The target is a Barstar (barnase inhibitor) domain-containing protein from Eubacteriales: MEEKKTITLDLTDCKYLGELHERIRTAFDFPEWYGANLDAFWDLLSSECDADEVILTGVNTMPEELRKYMSDIYKILDRKTAERENYSRIYADIKPFSYKIEF

The starting antibody Fv, numbered sequentially along its heavy (H:) and light (L:) chains, is: VH: QITLKESGPTLVKPTQTLTLTCSFSGFSLSTSGTQVGWIRQPPGKALEWLALIASDGPKSHTTSLKTRLTISKDTSKNQVVLTMTNMDPVDTATYYCARYSRASDDPEYGTTIWGQGTTVTVSS VL: ELVLTQPPSVSAAPGQKVTISCSGSSSSSWLPKLSWYQQLPGTAPKLLIYDLINRPSGIPDRFSGSKSGTSATLGITGLQTGDEADYYCGTRPKRELIWVFGGGTELTVL

The two are predicted to dock like this:
């Protein structure tokens, strides 16, 4: 019945950690008080995000240090996927969550 | 083990300023994704949220009391302080502090742990 | 300006089941983060349920959280006289840095 909600996180030419978190805040429409760290990302992803899918683009353009940091971002997205899987098995109106990386 | 304890005066006169301290252990208000808030409960009445402060700095206050409330933290002392000006007998209540966790490594993310409360009477 | 509404009181006999509801506007903004607290006479509130359905360690499974439509529901089975208490729902609405509590429900075990 309800439409799938998809967020695109475009990381093309993202070069700095502060810039990465600002792109996250904007793409997920997190409030201006977003803490801009991994704990803040998990808190708001788990509690504020209505999306069913996240598409990450441009990751291959990022410096190696940021690409390594993205591993922690992916772990957080995986945690969200697992959380939604559990809830969707209990409640029919809760959709699964997924993400994919487009190079 | 996480614990919180409220301290401050138990009797305050009308118009005075109340200062309450929440002292805690078992967690830190450094950059851990944690919030500490204050809630009060007048005798026989419902819980009323007053204010909160997040570990990364943001704070907020209930709209009706915003001009009377100040919340601050001292991370090195594991303390959060609430100040409430111009006290009135209607402010007589038990005051609680509580911790809400936002930390990604918390196995019980989203849980709230309360202090035991401190009763403040506002009377002349 | 979210207001959470609970029935003022409920009652049931020992061994029976009772449910307590918590309602508010725009449920998508607060329902997923809804908690339930038990307040025994003269004590601080204690967490029973968080994020709508989860029990913290040490809470027996006769306490359960669920939803019914756009309302949150606390269920208590096998009622005991020690369950006599006030019960509060509370939440952190999306996009706001605030805590909101319901008005509380007094449970009497007859």
């Amino acid at each position: 019945m309800e439409e799938k909600k998809t967020i695109t996180l475009d990381l093309t030419d993202c070069k700095y950690l502060g810039e990465l978190h600002e792109r996250i805040r904007t793409a997920f429409d997190f409030p201006e008080w977003y803490g801009a760290n991994l704990d803040a990302f998990w808190d708001l992803l788990s509690s504020e995000c209505d999306a069913d899918e996240v598409i990450l683009t441009g990751v291959n353009t990022m410096p190696e240090e940021l690409r390594k940091y993205m591993s922690d971002i992916y772990k957080i997205l995986d945690r969200k996927t697992a959380e939604r899987e559990n809830y969707s098995r209990i409640y029919a109106d809760i959709k699964p969550f997924s993400y994919k990386i487009e190079f | 083990q996480i614990t919180l304890k409220e301290s401050g005066p138990t009797l305050v006169k009308p118009t005075q300023t109340l200062t309450l301290t929440c002292s805690f252990s078992g967690f830190s208000l450094s950059t851990s994704g944690t919030q500490v808030g204050w809630i009060r409960q007048p005798p026989g009445k419902a819980l009323e949220w007053l204010a909160l402060i997040a570990s990364d700095g943001p704070k907020s206050h209930t709209t009706s009391l915003k001009t009377r409330l100040t919340i601050s933290k001292d991370t090195s002392k594991n303390q959060v302080v609430l100040t409430m000006t111009n006290m009135d007998p209607v402010d007589t209540a038990t005051y609680y502090c509580a911790r809400y966790s936002r930390a990604s490594d918390d196995p019980e993310y989203g849980t709230t742990i309360w202090g035991q409360g401190t009763t403040v009477t506002v009377s002349s | 300006e979210l207001v959470l509404t609970q029935p003022p009181s409920v009652s049931a006999a020992p061994g029976q089941k009772v449910t307590i509801s918590c309602s508010g506007s725009s449920s998508s903004s607060w329902l997923p983060k809804l908690s339930w607290y038990q307040q025994l006479p003269g004590t601080a509130p204690k967490l029973l349920i968080y994020d709508l359905i989860n029990r913290p360690s040490g809470i027996p499974d006769r306490f359960s959280g669920s939803k019914s439509g756009t309302s949150a529901t606390l269920g208590i089975t096998g009622l005991q006289t020690g369950d006599e208490a006030d019960y509060y729902c509370g939440t952190r609405p999306k996009r706001e840095l605030i805590w909101v509590f319901g008005g509380g429900t007094e449970l009497t075990v007859l």

All structures and effects on binding are computed rather than measured, and may be mistaken.

In step 1, L:p.Lys33Asn is predicted to impair binding. The substitution replaces a long, positively charged side chain in CDR-L1 with a short, neutral amide. Neither version can be placed reliably on the target, so contacts cannot explain the loss. The starting Fv remains the working design.

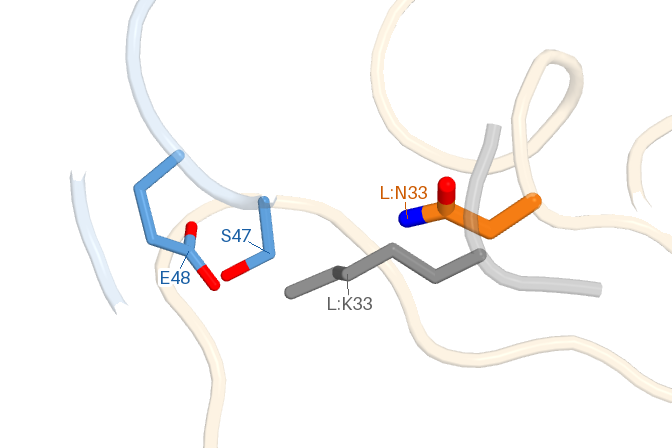
Close-up of L:p.Lys33Asn, with the old side chain in gray, the new one in orange, and target Ser47 and Glu48 in blue. Only one of the repeated predictions is pictured each time, with dashes for its possible hydrogen bonds; some don't hold up in repeat predictions, and the text doesn't count them.

Step 2 tests L:p.Arg95His, and predicted affinity falls. Histidine offers this CDR-L3 position less reach than arginine and is mostly uncharged, but the binding mode is uncertain with either residue, leaving the cause open. Arginine stays.

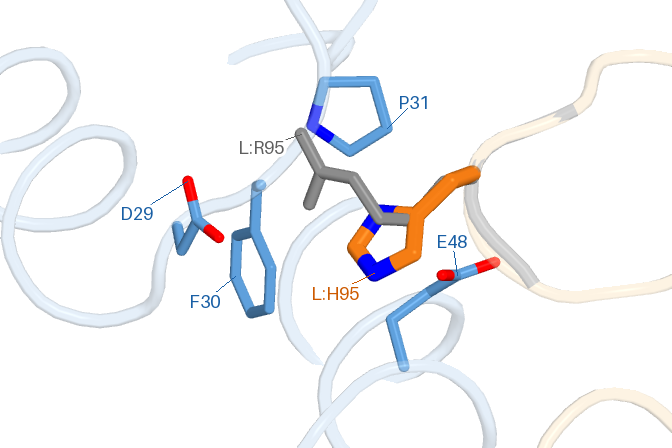
L:p.Arg95His with target Asp29, Phe30, Pro31 and Glu48.

With L:p.Lys33His in step 3, the Fv is predicted to bind more weakly, and the substitution is dropped. There is again no dependable interface to inspect. Histidine and asparagine both lack the length and full charge of lysine, so either property could matter.

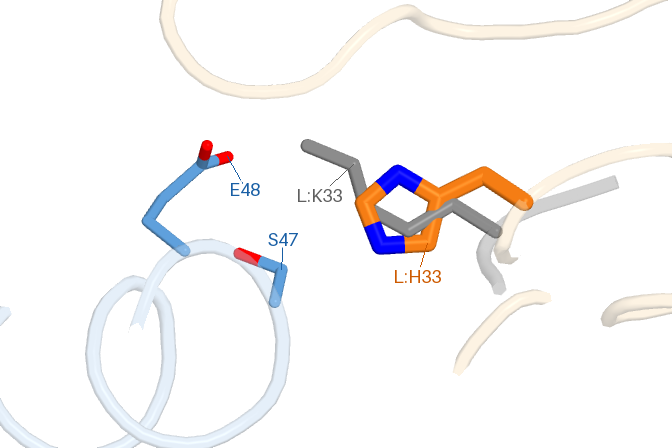
L:p.Lys33His with target Ser47 and Glu48.

Step 4, H:p.Tyr109Arg, lowers predicted affinity. An aromatic ring in CDR-H3 gives way to a flexible cation, and the Fv still has no well-defined position on the target from which to read a cause. Tyrosine is retained.

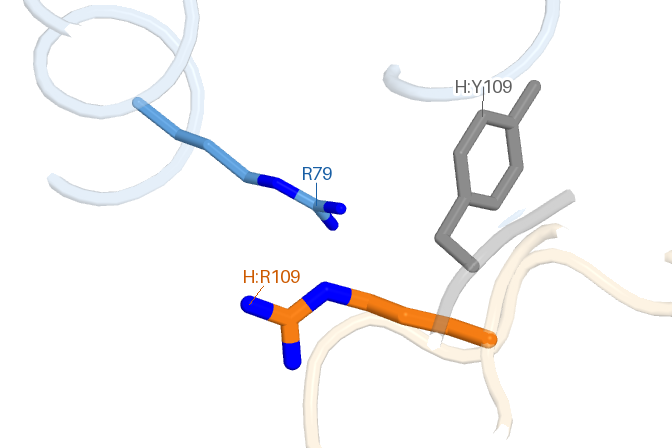
H:p.Tyr109Arg with target Arg79, the old binder superimposed on the new pose.

Step 5 introduces H:p.Ser104Phe, and predicted affinity rises sharply. The complex, unresolved with serine, now adopts a well-defined arrangement. The new CDR-H3 phenylalanine lies against target Trp42, Lys75, Ile76 and Arg79, while its backbone hydrogen-bonds to target Asp39 and Arg79. Tryptophan, isoleucine and the aliphatic stems of the basic residues offer a nonpolar surface that a small, polar serine would cover poorly, so the ring probably anchors the loop. This variant becomes the working design.

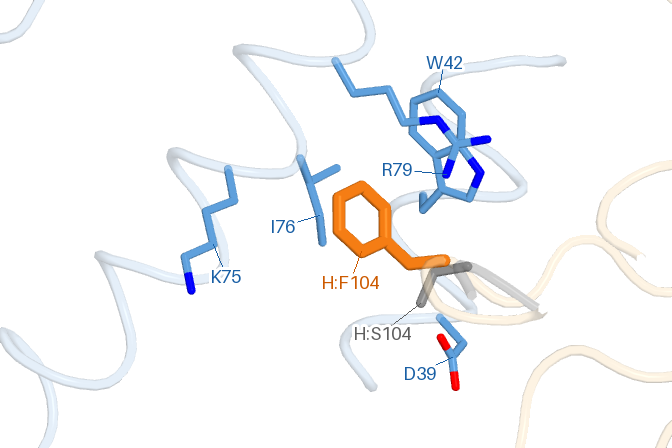
H:p.Ser104Phe with target Asp39, Trp42, Lys75, Ile76 and Arg79.

In step 6, H:p.Pro58Leu is predicted to impair binding severely. Both residues contact target Trp33 from CDR-H2, but elsewhere H:Ser32 loses its hydrogen bond to target Asp39, and H:Phe104 no longer rests against target Lys75. Proline restricts the backbone and may hold the loop in a shape that also seats its neighbours. It is kept.

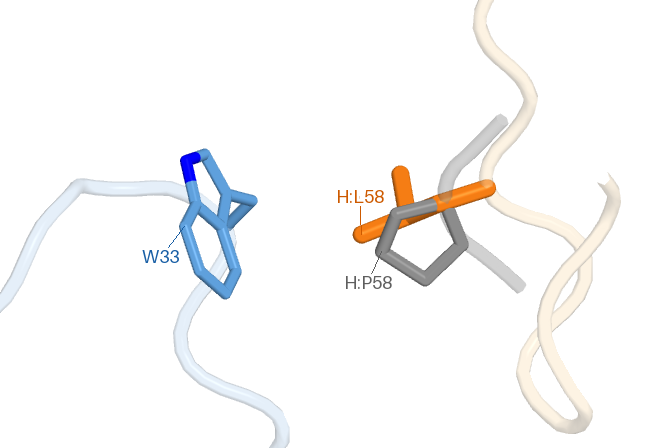
H:p.Pro58Leu with target Trp33.

Step 7 makes L:p.Arg92Val, and the Fv is predicted to bind much more weakly. In the working design, this CDR-L3 arginine forms a salt bridge with target Asp43 and a hydrogen bond with target Ser47. The short, nonpolar side chain of valine can supply neither, and the variant has no reliable placement on the target. These polar links therefore seem to help orient the Fv, and arginine stays.

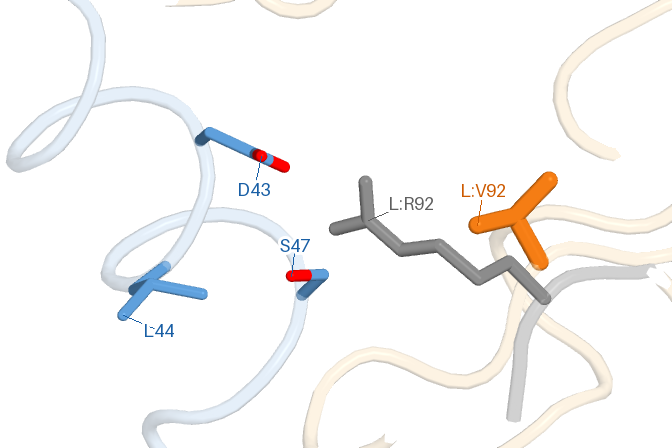
L:p.Arg92Val with target Asp43, Leu44 and Ser47, the variant superimposed on the earlier design's pose.

With H:p.Gly33Arg in step 8, predicted affinity falls steeply. The CDR-H1 glycine only grazes target Asp39. Although arginine could in principle pair with that carboxylate, the binding mode becomes uncertain instead, which suggests too little room for so large a side chain. The substitution is discarded.

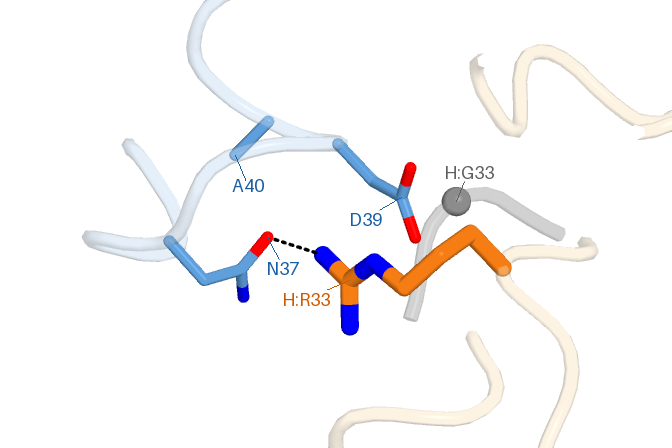
H:p.Gly33Arg with target Asn37, Asp39 and Ala40.

Step 9, L:p.Pro32Leu, is predicted to improve binding. Proline at this CDR-L1 position makes no consistent contact, whereas leucine meets target Glu48, Tyr87 and Ile94 and hydrogen-bonds through its backbone to the glutamate. Framework residue L:Lys67 also comes against target Ile94. The gain plausibly reflects added hydrophobic contact, helped by a backbone freed from the proline ring. Leucine joins H:Phe104 in the working design.

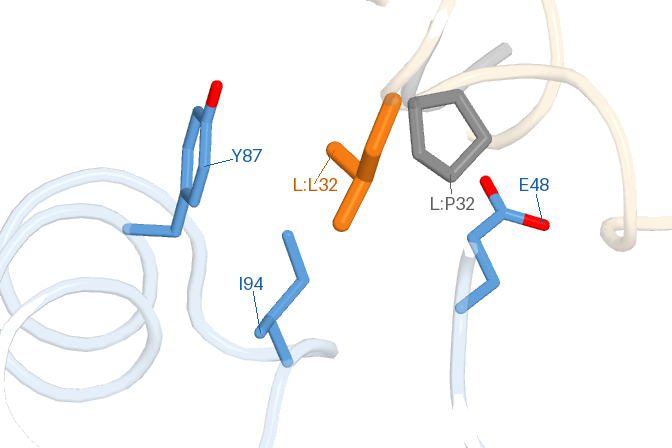
L:p.Pro32Leu with target Glu48, Tyr87 and Ile94.

In step 10, H:p.Ala103Tyr lowers predicted affinity. Alanine in CDR-H3 scarcely reaches target Asp39, while tyrosine presses against it. L:Leu52 gains contact with target Tyr87, but the hydrogen bond from H:Ser32 to target Asn37 disappears. Covering a carboxylate with an aromatic ring may be a poor exchange for that bond. Alanine remains.

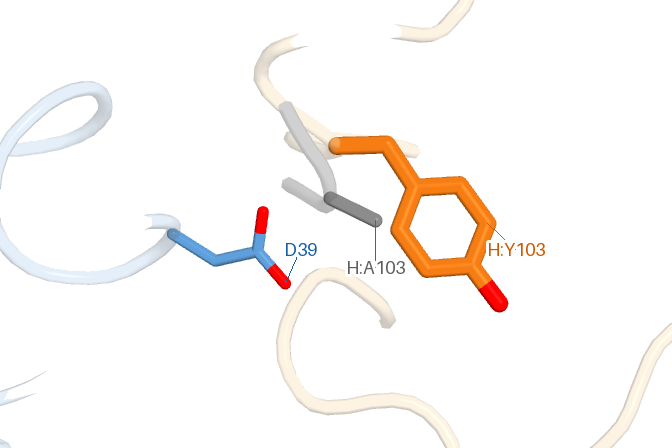
H:p.Ala103Tyr with target Asp39.

Step 11 tests L:p.Leu97Arg, and the variant is predicted to bind more weakly. Either CDR-L3 side chain lies against target Trp33. As in the previous step, L:Leu52 meets target Tyr87 while H:Ser32 loses its bond to target Asn37. That loss may contribute, as may the cost of partly burying a charge that gains no salt bridge. Leucine is retained.

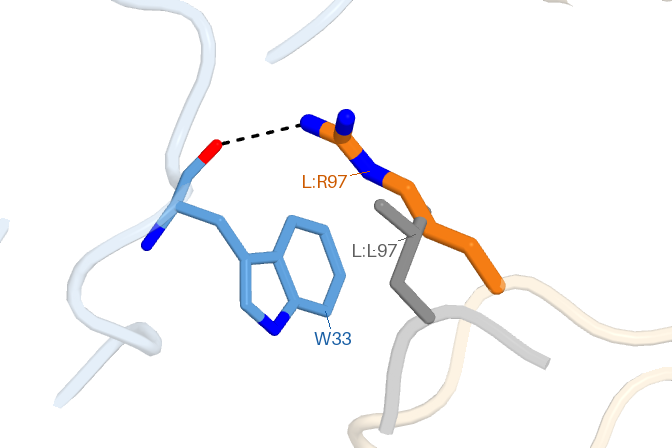
L:p.Leu97Arg with target Trp33.

With H:p.Arg102Thr in step 12, the Fv is predicted to bind more tightly. Threonine keeps the CDR-H3 contact with target Asp43 but gives up arginine's salt bridge to it. Elsewhere, H:Pro58 regains contact with target Trp33, and the backbone of L:Leu32 hydrogen-bonds to target Tyr87. L:Lys94 now bonds to target Glu48 through its own backbone, in place of a bond to the glutamate's backbone. Because L:Arg92 also pairs with target Asp43, the heavy-chain charge may be dispensable, and a smaller residue may let the surrounding loops settle closer. The substitution enters the working design.

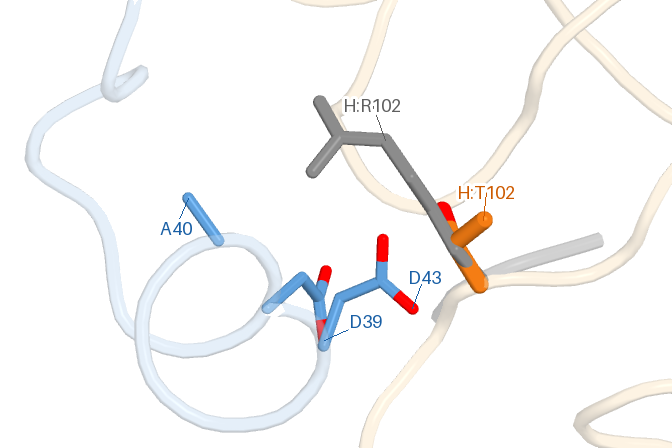
H:p.Arg102Thr with target Asp39, Ala40 and Asp43.

Step 13, L:p.Lys33Tyr, leaves predicted affinity about the same. Lysine touches target Ser46 and Ser47, hydrogen-bonds to the former and forms a salt bridge with target Glu83. Tyrosine reaches the same residues, with hydrogen bonds to the Ser46 backbone and to Glu83. L:Leu32 gains contact with target Arg84, and L:Lys94 trades its salt bridge with target Asp50 for a bond to the backbone of target Asp43. L:Asp51, however, approaches the like charge of target Glu83. Gains and losses appear to cancel. Given the asparagine and histidine results, albeit in an earlier background, polar reach may matter more here than charge. Lysine stays.

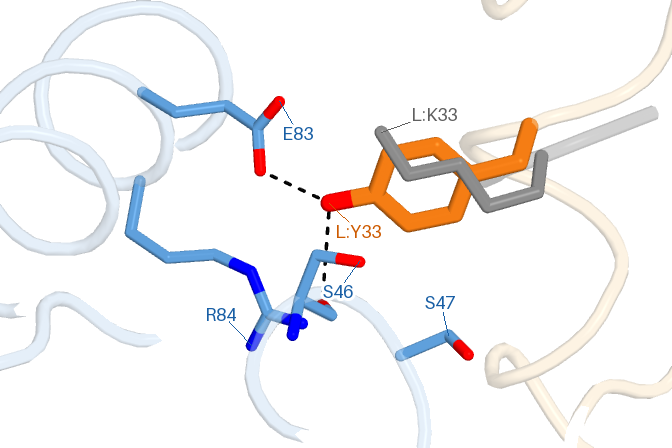
L:p.Lys33Tyr with target Ser46, Ser47, Glu83 and Arg84.

In step 14, L:p.Arg95Gly has little predicted effect on binding. Glycine loses arginine's salt bridge with target Asp29 and its hydrogen bond to that residue's backbone, yet keeps the main-chain bond to target Glu48. L:Lys94 reverts to bonding with the backbone of that glutamate. The Asp29 pairing thus seems to add little, and lost charge alone is an unlikely explanation for the earlier histidine result. The working design is unchanged.

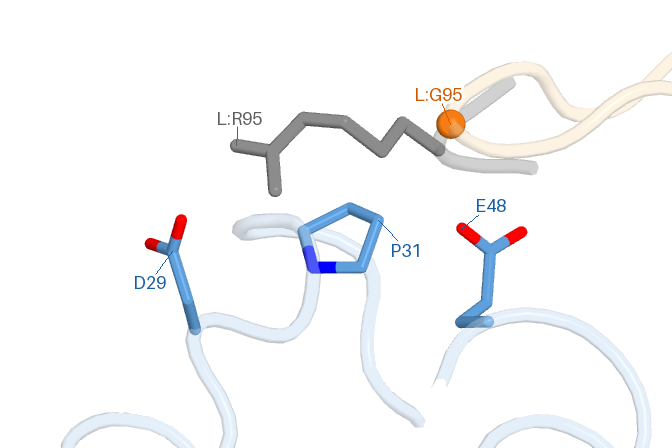
L:p.Arg95Gly with target Asp29, Pro31 and Glu48.

Step 15 introduces H:p.Gly33Ala, and predicted affinity holds roughly steady. Alanine makes fuller contact with target Asp39, L:Leu52 meets target Tyr87, and L:Lys94 touches target Asp43 and bonds to its backbone. In exchange, H:Ser32 loses its hydrogen bonds to target Asn37 and Asp39, along with its packing against the latter. A methyl group apparently fits where arginine does not, though without net benefit. Glycine is kept.

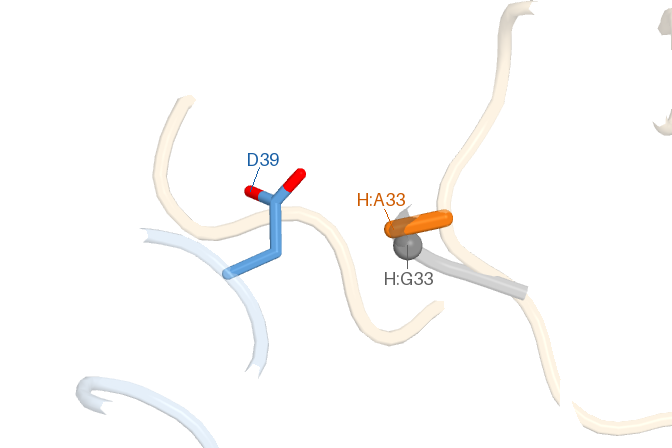
H:p.Gly33Ala with target Asp39.

In step 16, H:p.Tyr109Ile is predicted to impair binding. Tyrosine lies against target Trp42 and hydrogen-bonds to target Asp43, whereas isoleucine only brushes target Trp42 and Arg79. The backbone bonds from L:Leu32 to target Tyr87 and from L:Lys94 to target Glu48 also vanish. Together with the arginine result, this suggests that the site suits an aromatic ring bearing a hydroxyl. Tyrosine remains.

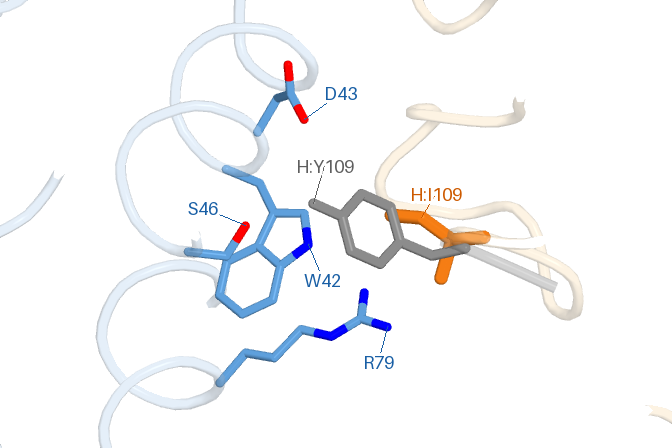
H:p.Tyr109Ile with target Trp42, Asp43, Ser46 and Arg79.

The best design in the series carries H:p.Arg102Thr + H:p.Ser104Phe + L:p.Pro32Leu. It has a confidently modelled interface and is predicted to bind far more tightly than the starting Fv.

Its sequence is: VH: QITLKESGPTLVKPTQTLTLTCSFSGFSLSTSGTQVGWIRQPPGKALEWLALIASDGPKSHTTSLKTRLTISKDTSKNQVVLTMTNMDPVDTATYYCARYSTAFDDPEYGTTIWGQGTTVTVSS VL: ELVLTQPPSVSAAPGQKVTISCSGSSSSSWLLKLSWYQQLPGTAPKLLIYDLINRPSGIPDRFSGSKSGTSATLGITGLQTGDEADYYCGTRPKRELIWVFGGGTELTVL

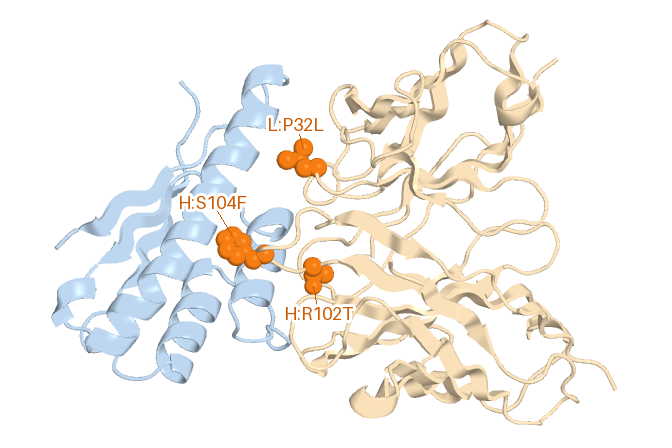
The whole final complex, with the target in pale blue, the binder in pale orange and the side chains that differ from the start as orange spheres.

Against this target, the predictions favor a phenylalanine anchor at H:104, set among target Trp42, Lys75, Ile76 and Arg79, and an arginine at L:92 paired with target Asp43. Around that aspartate they prefer tyrosine at H:109 and a compact threonine over another arginine at H:102. Nonpolar contacts extend the interface, with leucine at L:32 against target Tyr87 and Ile94, and proline at H:58 and leucine at L:97 against target Trp33. Position L:33 suits a long side chain with a polar tip, lysine or tyrosine, that reaches target Ser46 and Glu83. The side chain at L:95 appears dispensable, although histidine there is disfavored in the starting background.

The predictions also favor small residues at H:33 and H:103, near the hydrogen bonds that H:Ser32 makes with target Asn37 and Asp39. They argue against bulk in that region, against exchanging proline for leucine at H:58, and against placing arginine at L:97 or H:109, even though the target site is rich in acidic residues.